# Shaping a nanobody against a Listeria GntR family regulator

Target, a GntR family transcriptional regulator from Listeria (possibly a single domain): MENRKRRLEETAYNYILAQIINGTLKPGDFVNQRELADTLNMSRTPIKSALSQLAGEGYIRILPYNGTFVAYKHEAFGNGEGRL

Starting nanobody (VHH): QVQLVESGGGLVQAGGSLRLSCAASGLTSSIDITAWFRRAPGKEREFVAAIKHSGGITYYADSVKGRFTISRDHAKNTVSLQMNSLRPEDTAVYYCAAGVRYLSSSTGQYEVIIYWGQGTRVTVSA

The predicted pose of the binder on its target:
């Protein structure tokens, strides 16, 4: 059985990744950890853990003095606007 | 480069089922995540479901949980979306998208590029 802390991390990971993939969080956007914590009704700890995992996967960049940002790139010939 | 081709769209009555397929070709070993999105007439594209290729973890929009199932056939490089209990509001063009992960030589960090398919039309009649 997963503990509650791991379930919160997975919830945060799933939510943030979905926001990145669906374009709500666009490349270069600042990722506001407080707003995420408020939206998901959880502390910042699972949010930071989820962001750290996403950073290792290439979806996020964590800059110690500048904040946390969306780092993924759009397709080479397409865009975030959808199909041709 | 990754190319994606969707199939399986069509006309179905409310309460019915359809199965969509997304076939990937090219550098498919670099795909980290495959997702389905949809766009209804006059609306913005919305997330439907995704599957991580490593570990097989799945993600669903609240509006489709319990009705739609995403799955991956590793051997065929195919991701499917089983859509059950369809409703008229599920009517949309459905797009497959793949997040391709690569290690950037210029930064030494992993990066993800999103590739999109052309879409397949699903119409759910009352």
């Amino acid at each position: 059985m997963e503990n509650r802390k791991r379930r919160l991390e997975e919830t945060a990971y799933n939510y943030i990744l979905a926001q990145i993939i669906n374009g709500t969080l666009k490349p270069g956007d600042f990722v506001n950890q407080r707003e995420l914590a408020d939206t998901l009704n959880m502390s910042r700890t699972p949010i930071k853990s989820a962001l750290s995992q996403l950073a290792g996967e290439g979806y996020i960049r964590i800059l110690p003095y500048n904040g946390t940002f969306v780092a993924y790139k759009h397709e080479a010939f397409g865009n975030g606007e959808g199909r041709l | 480069q990754v190319q994606l081709v969707e199939s399986g769209g069509g006309l179905v009555q409310a309460g019915g089922s359809l199965r969509l397929s997304c076939a990937a070709s090219g550098l498919t070993s670099s795909i980290d995540i495959t997702a389905w999105f949809r766009r209804a007439p006059g609306k913005e594209r919305e997330f439907v479901a995704a599957i991580k290729h490593s570990g097989g973890i799945t993600y669903y929009a609240d509006s489709v949980k319990g009705r739609f199932t995403i799955s991956r056939d590793h051997a065929k490089n195919t991701v499917s979306l089983q859509m059950n209990s369809l409703r008229p509001e599920d009517t949309a063009v459905y797009y497959c998208a793949a997040g391709v992960r690569y290690l950037s030589s210029s930064t030494g960090q992993y990066e993800v590029i999103i590739y999109w398919g052309q879409g397949t039309r699903v119409t759910v009649s009352a």

The site combined a helical face of the target (Y13, N14, L17, A18, I21, N22), the stretch from G56 to R61, and a loop from Y72 to E75. The binder's CDR2 and framework covered the helical face, while CDR3 reached the other two segments and paired its backbone with the loop. Numbering is sequential along each chain, not by an antibody scheme, and both chains have a Y59.

All structures and binding effects here were computed, so experiments might show otherwise. Each step mutated the best design so far, called the parent.

## 1. K52D, V112R, I113V

The predicted grip of this variant on the target loosened greatly. In CDR2, K52 had hydrogen-bonded to target Y13 and formed a salt bridge with E57, which aspartate might repel. In CDR3, V112 had rested on target G58 and Y59, and I113 on E75. No reliable pose emerged, and the mutations could not be judged separately.

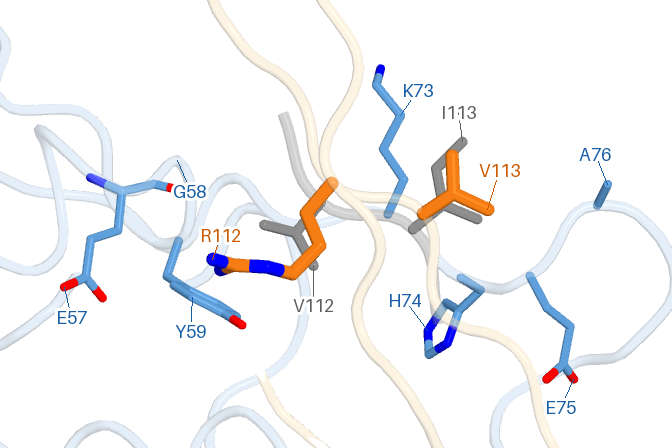
V112R and I113V laid onto the parent's pose near target G58, Y59 and E75, with old side chains gray, new ones orange and target residues blue. Dashes in these pictures mark polar contacts in a single prediction; only those that persist from model to model count as bonds in the text.

## 2. Y59N, R101K, V112P

In silico, these mutations lowered affinity sharply. Binder Y59 (CDR2) had covered target Y13, N14 and L17, and R101 (CDR3) had hydrogen-bonded to the target's G56 backbone. Proline lacks an amide hydrogen and may have disrupted the pairing of position 112 with target K73, but the pose was too uncertain to tell.

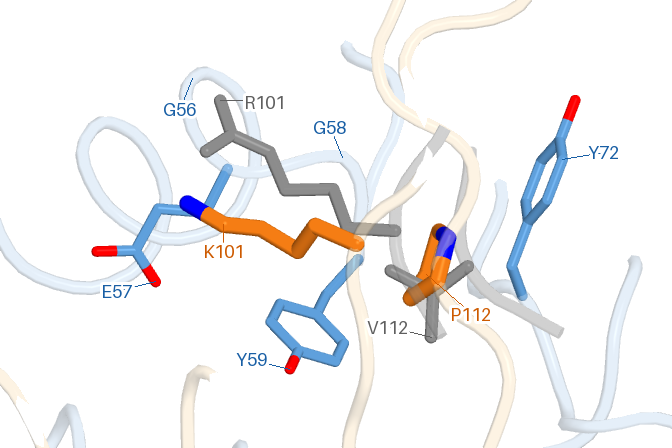
V112P and R101K beside target G56, E57, G58 and Y59.

## 3. K52R, V112T, I114D

This variant was predicted to associate far less readily than the parent. I114 (CDR3) had lain against target Y72. Although K52R kept its charge, the other mutations put polar groups into nonpolar contacts, a plausible cost that could not be checked without a dependable pose.

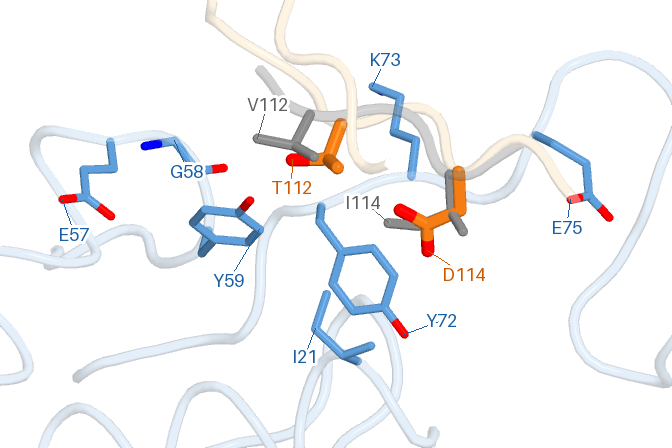
I114D and V112T laid onto the parent's pose near target Y59, Y72 and K73.

## 4. K52R, Q109E, I114V

The modelled grip loosened with these mutations. Q109 (CDR3) had hydrogen-bonded to target R61, and glutamate could in principle pair with that arginine. However, the variant also enlarged the binder residue facing target E57 and shortened the one facing Y72. Its placement remained unresolved.

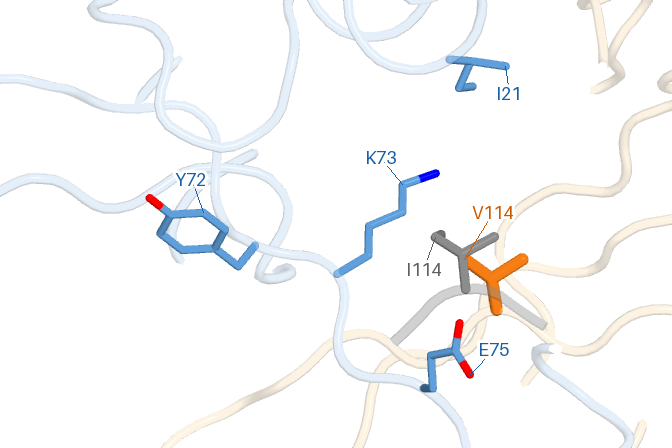
I114V beside target I21, Y72, K73 and E75.

## 5. I114M

I114M raised the computed affinity and was carried forward. Methionine kept the contact with target Y72 and the backbone hydrogen bond to K73, though not the one to E75. Binder V112 now reached Y72 as well. The flexible, unbranched side chain may have let CDR3 settle more snugly around that ring.

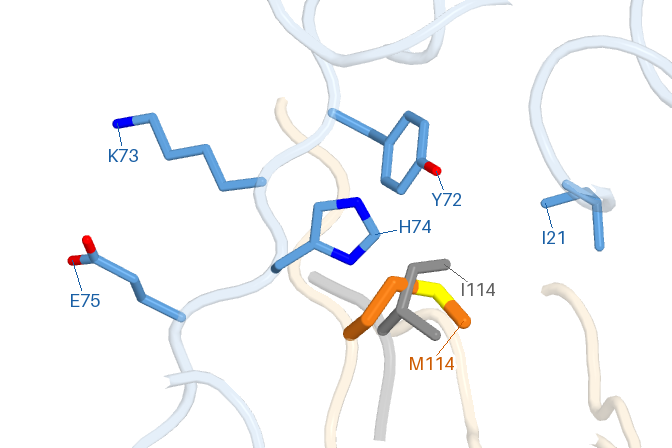
I114M beside target Y72, K73, H74 and E75.

## 6. D32I, V112Y, M114E

The variant was expected to bind far less readily than its new parent. Isoleucine could not reproduce the hydrogen bond from D32 (CDR1) to target Y59, while the CDR3 mutations brought bulk and charge to positions facing target Y72. With no trustworthy pose, each remained a possible cause.

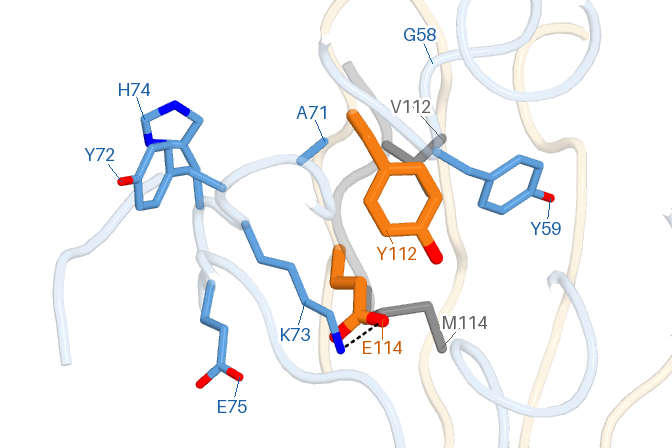
V112Y and M114E near target G58, Y59, Y72 and K73.

## 7. R101K, E111L, Y115G

These CDR3 mutations greatly loosened the predicted grip. In the parent, R101 had leaned on target E57, E111 had formed a salt bridge with target K73, and Y115 had touched target F77. Leucine removed a charge and glycine a ring, but the resulting complex could not be placed reliably.

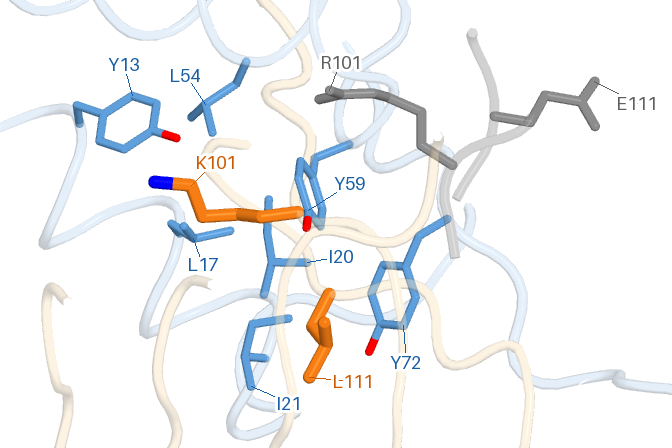
E111L and R101K laid onto the parent's pose, with target L17, I21, Y59 and Y72.

## 8. K52H

In silico, K52H lowered affinity. Histidine lay against target Y13 and L17 but lost lysine's hydrogen bond to Y13 and salt bridge to E57. Binder Y59 also traded target N14 for I21. Being shorter and mostly neutral, histidine probably could not replace those polar links.

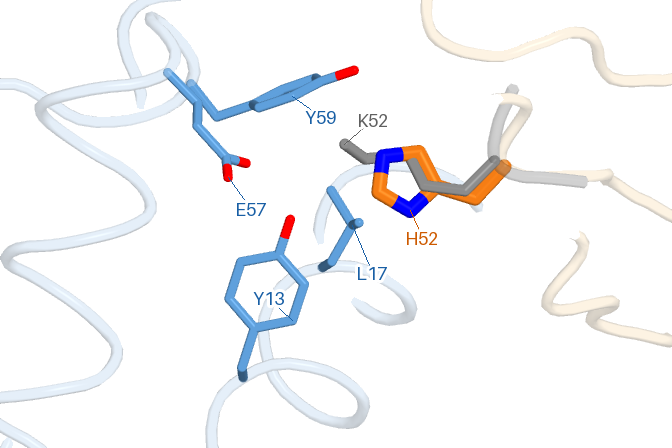
K52H among target Y13, L17, E57 and Y59.

## 9. H53W, G99W, Y102R

This variant was predicted to associate far more readily than the parent, and all three mutations were carried forward. G99 (CDR3) had made no lasting contact, whereas tryptophan spanned target I21, Y59 and Y72. Binder I33 (CDR1) gained contacts with target L17 and Y59, though some packing elsewhere was lost.

Positions 53 (CDR2) and 102 (CDR3) had no stable contact before or after. Filling a hydrophobic gap with W99 was therefore the likeliest explanation, although that mutation was never tested alone.

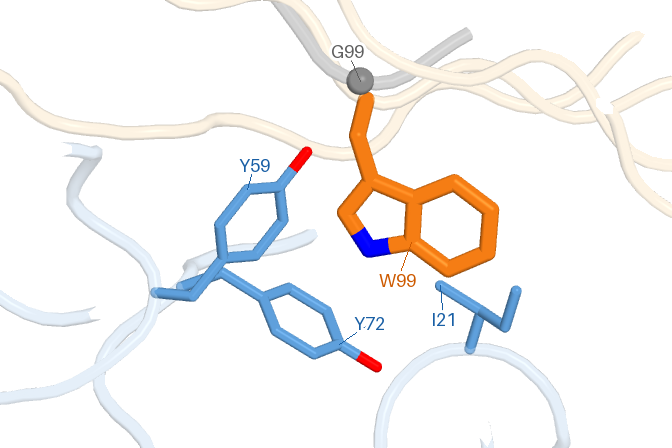
G99W beside target I21, Y59 and Y72.

## 10. Y59E, Y110W, V112I

The modelled grip loosened relative to the new parent. Binder E59 kept target A18 but lost I21. In CDR3, W110 lost the backbone hydrogen bond to target R61 and only grazed G56 to G58, while I112 preserved valine's contacts. Replacing a ring with a charge on the nonpolar helical face may have contributed.

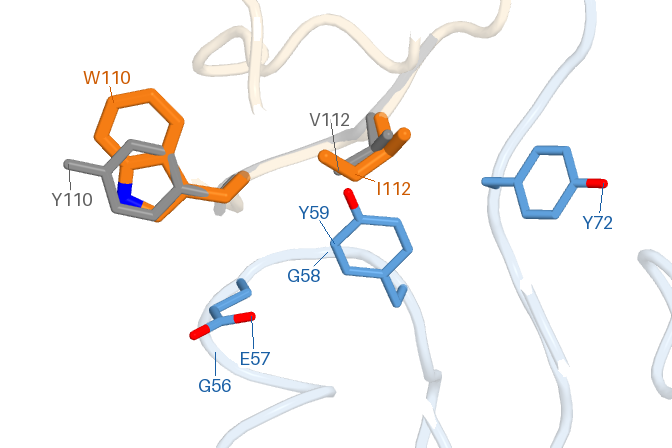
V112I and Y110W near target G56, E57, G58, Y59 and Y72.

## 11. R101H, Y110L, I113E

Together these mutations lowered the computed affinity. R101 had held target E57 through a salt bridge and a hydrogen bond to its backbone, whereas histidine scarcely reached it. L110 exchanged the bond to target R61 for contact with E57, and E113 lay against target K73. The new packing apparently did not repay the lost polar bonds.

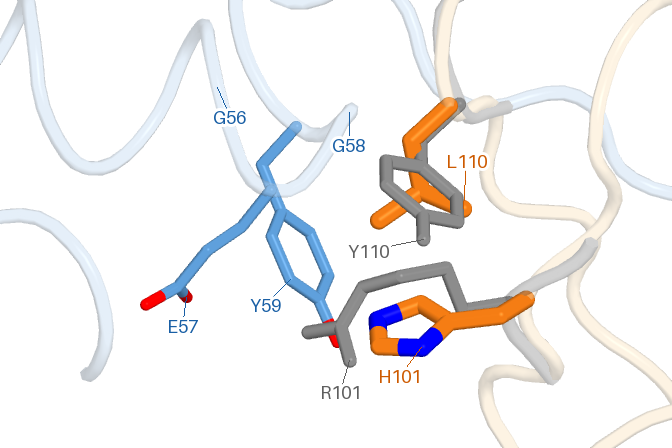
Y110L and R101H beside target G56, E57, G58 and Y59.

## 12. D32F, I33Y, M114Y

The variant was predicted to bind far less readily than the parent. D32 had bonded to target Y59, I33 had nestled among target L17, I21 and Y59, and M114 had met target Y72 and H74. Aromatic rings may have crowded these occupied spaces, though no credible pose was available to show it.

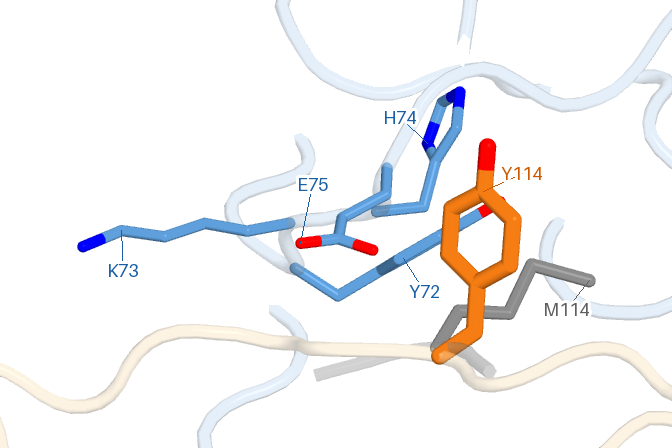
M114Y laid onto the parent's pose beside target Y72, K73, H74 and E75.

## 13. V112E

V112E alone greatly loosened the predicted grip. Glutamate kept target Y59 but lost G58 and Y72, and its backbone pairing slid from K73 to H74. The binder shifted, separating W99 from target I21 and Y72, and M114 from Y72. This largely nonpolar spot probably could not accommodate a carboxylate.

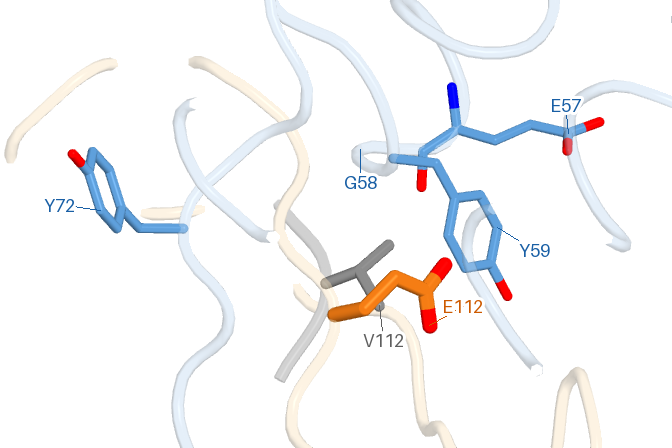
V112E beside target E57, G58, Y59 and Y72.

## 14. D32V, W99Y, V112Y

In silico, affinity fell steeply with these mutations. V32 lost the hydrogen bond to target Y59, and Y99 merely brushed target I21 and K73. Y112 made new hydrogen bonds to target Y59 and the E57 backbone, but paired with H74 in a shifted pose that lacked binder K52's salt bridge. The new bonds seemingly could not offset the wider disruption.

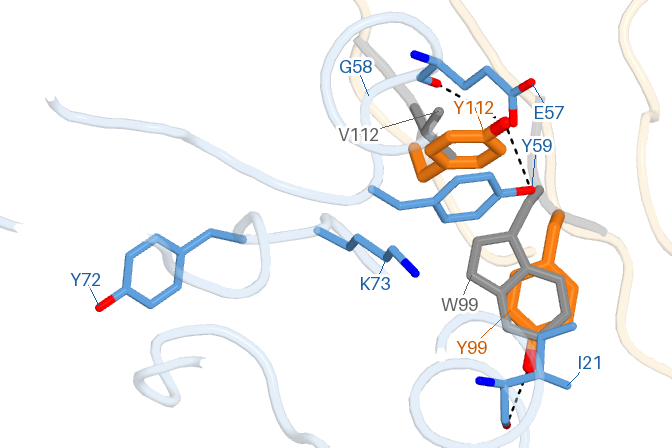
V112Y and W99Y among target I21, E57, Y59, Y72 and K73.

## 15. Y110F

The Y110F variant was expected to associate about as readily as the parent, which was retained. Phenylalanine lost the backbone hydrogen bond to target R61 and only skimmed that region, while framework R39 and R45 gained contacts with target E81. Either the hydroxyl and the lost bond mattered little, or these gains compensated.

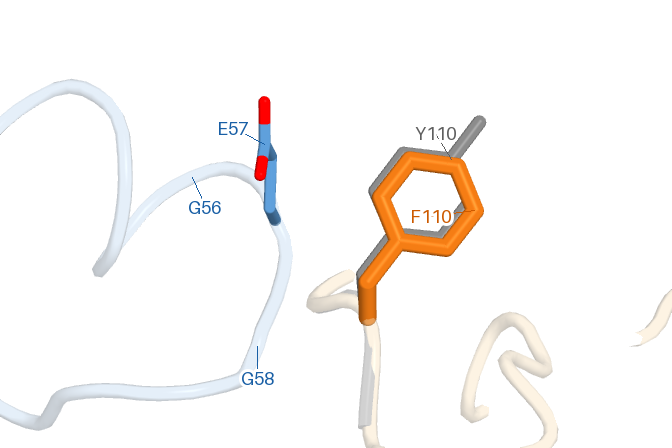
Y110F near target G56, E57 and G58.

## 16. V112A

With V112A the modelled grip neither tightened nor loosened appreciably, and the parent stayed. Alanine gave up target G58 and Y72 but kept Y59 and the backbone bond to K73. Set against step 13, this suggested that preserving the backbone pairing mattered more than valine's extra packing.

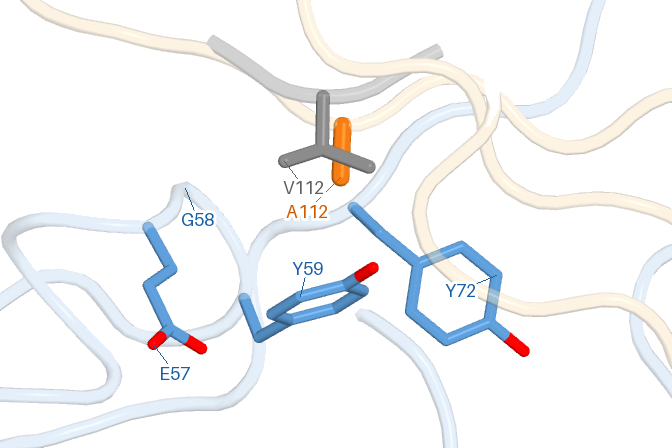
V112A beside target G58, Y59 and Y72.

## 17. D32N, Y59S, I113V

These mutations sharply lowered the predicted affinity. Serine lost binder Y59's hold on target A18 and I21, N32 hardly reached target Y59, and V113 touched target E75. Binder K52 also lost its salt bridge to target E57. The damage may thus have been shared between CDR1 and CDR2.

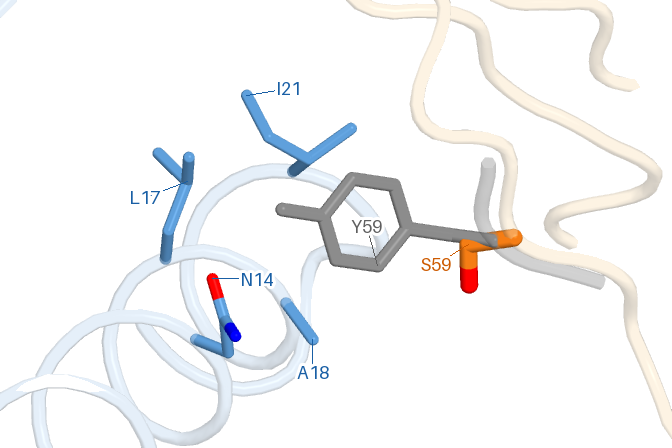
Binder Y59S facing target N14, L17, A18 and I21.

## 18. D32E, I33R, Y59L

This variant was computed to associate far less readily than the parent. E32 kept aspartate's contacts, R33 lay against target L17 and I21 and hydrogen-bonded to target Y59, and L59 retained target A18 but lost I21. A charge beside nonpolar side chains, together with the loss of binder K52's salt bridge, offered a plausible explanation.

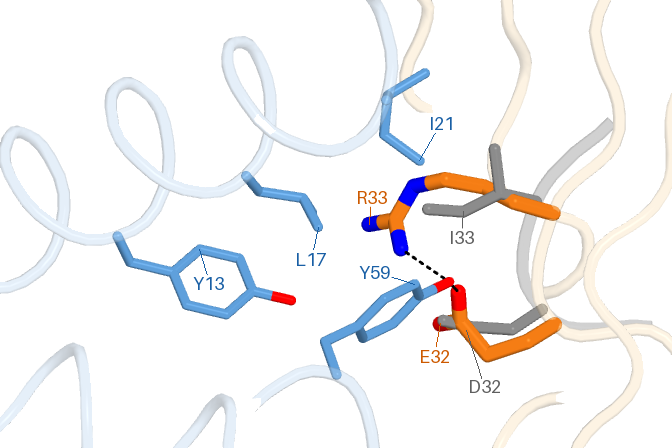
I33R and D32E among target Y13, L17, I21 and Y59.

## The resulting design and its lessons

The best design came from step 9. It carried H53W, G99W, Y102R and I114M, had a confidently modelled interface, and was predicted to bind far better than the start.

Final sequence: QVQLVESGGGLVQAGGSLRLSCAASGLTSSIDITAWFRRAPGKEREFVAAIKWSGGITYYADSVKGRFTISRDHAKNTVSLQMNSLRPEDTAVYYCAAWVRRLSSSTGQYEVIMYWGQGTRVTVSA

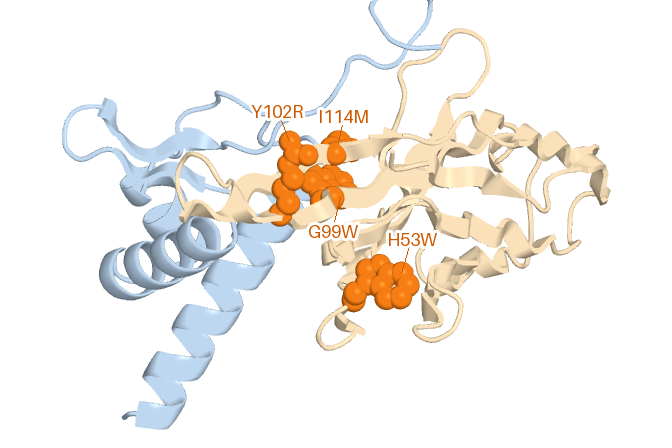
The final complex, with the target pale blue, the binder pale orange and the side chains that differ from the start as orange spheres.

The predictions favored hydrophobic coverage of target L17, A18, I21, Y59 and Y72. The binder supplied it with tryptophan at 99, isoleucine at 33, aromatic rings at 47 and 59, and methionine at 114, the only improvement shown in isolation. Position 112 suited a small nonpolar residue, valine or alanine, with its backbone paired to target K73.

Around this core, the favored design held target E57 with K52 and R101, target Y59 with D32, and target K73 with E111. Of these binder residues, only K52 was tested alone. Binder position 110 accepted tyrosine or phenylalanine.

The predictions argued most directly against glutamate at 112 and histidine at 52. Combined mutations also cautioned, less conclusively, against charges at 33, 59 or 114, large rings in already filled spaces, and changes that moved CDR3 out of register with the target loop.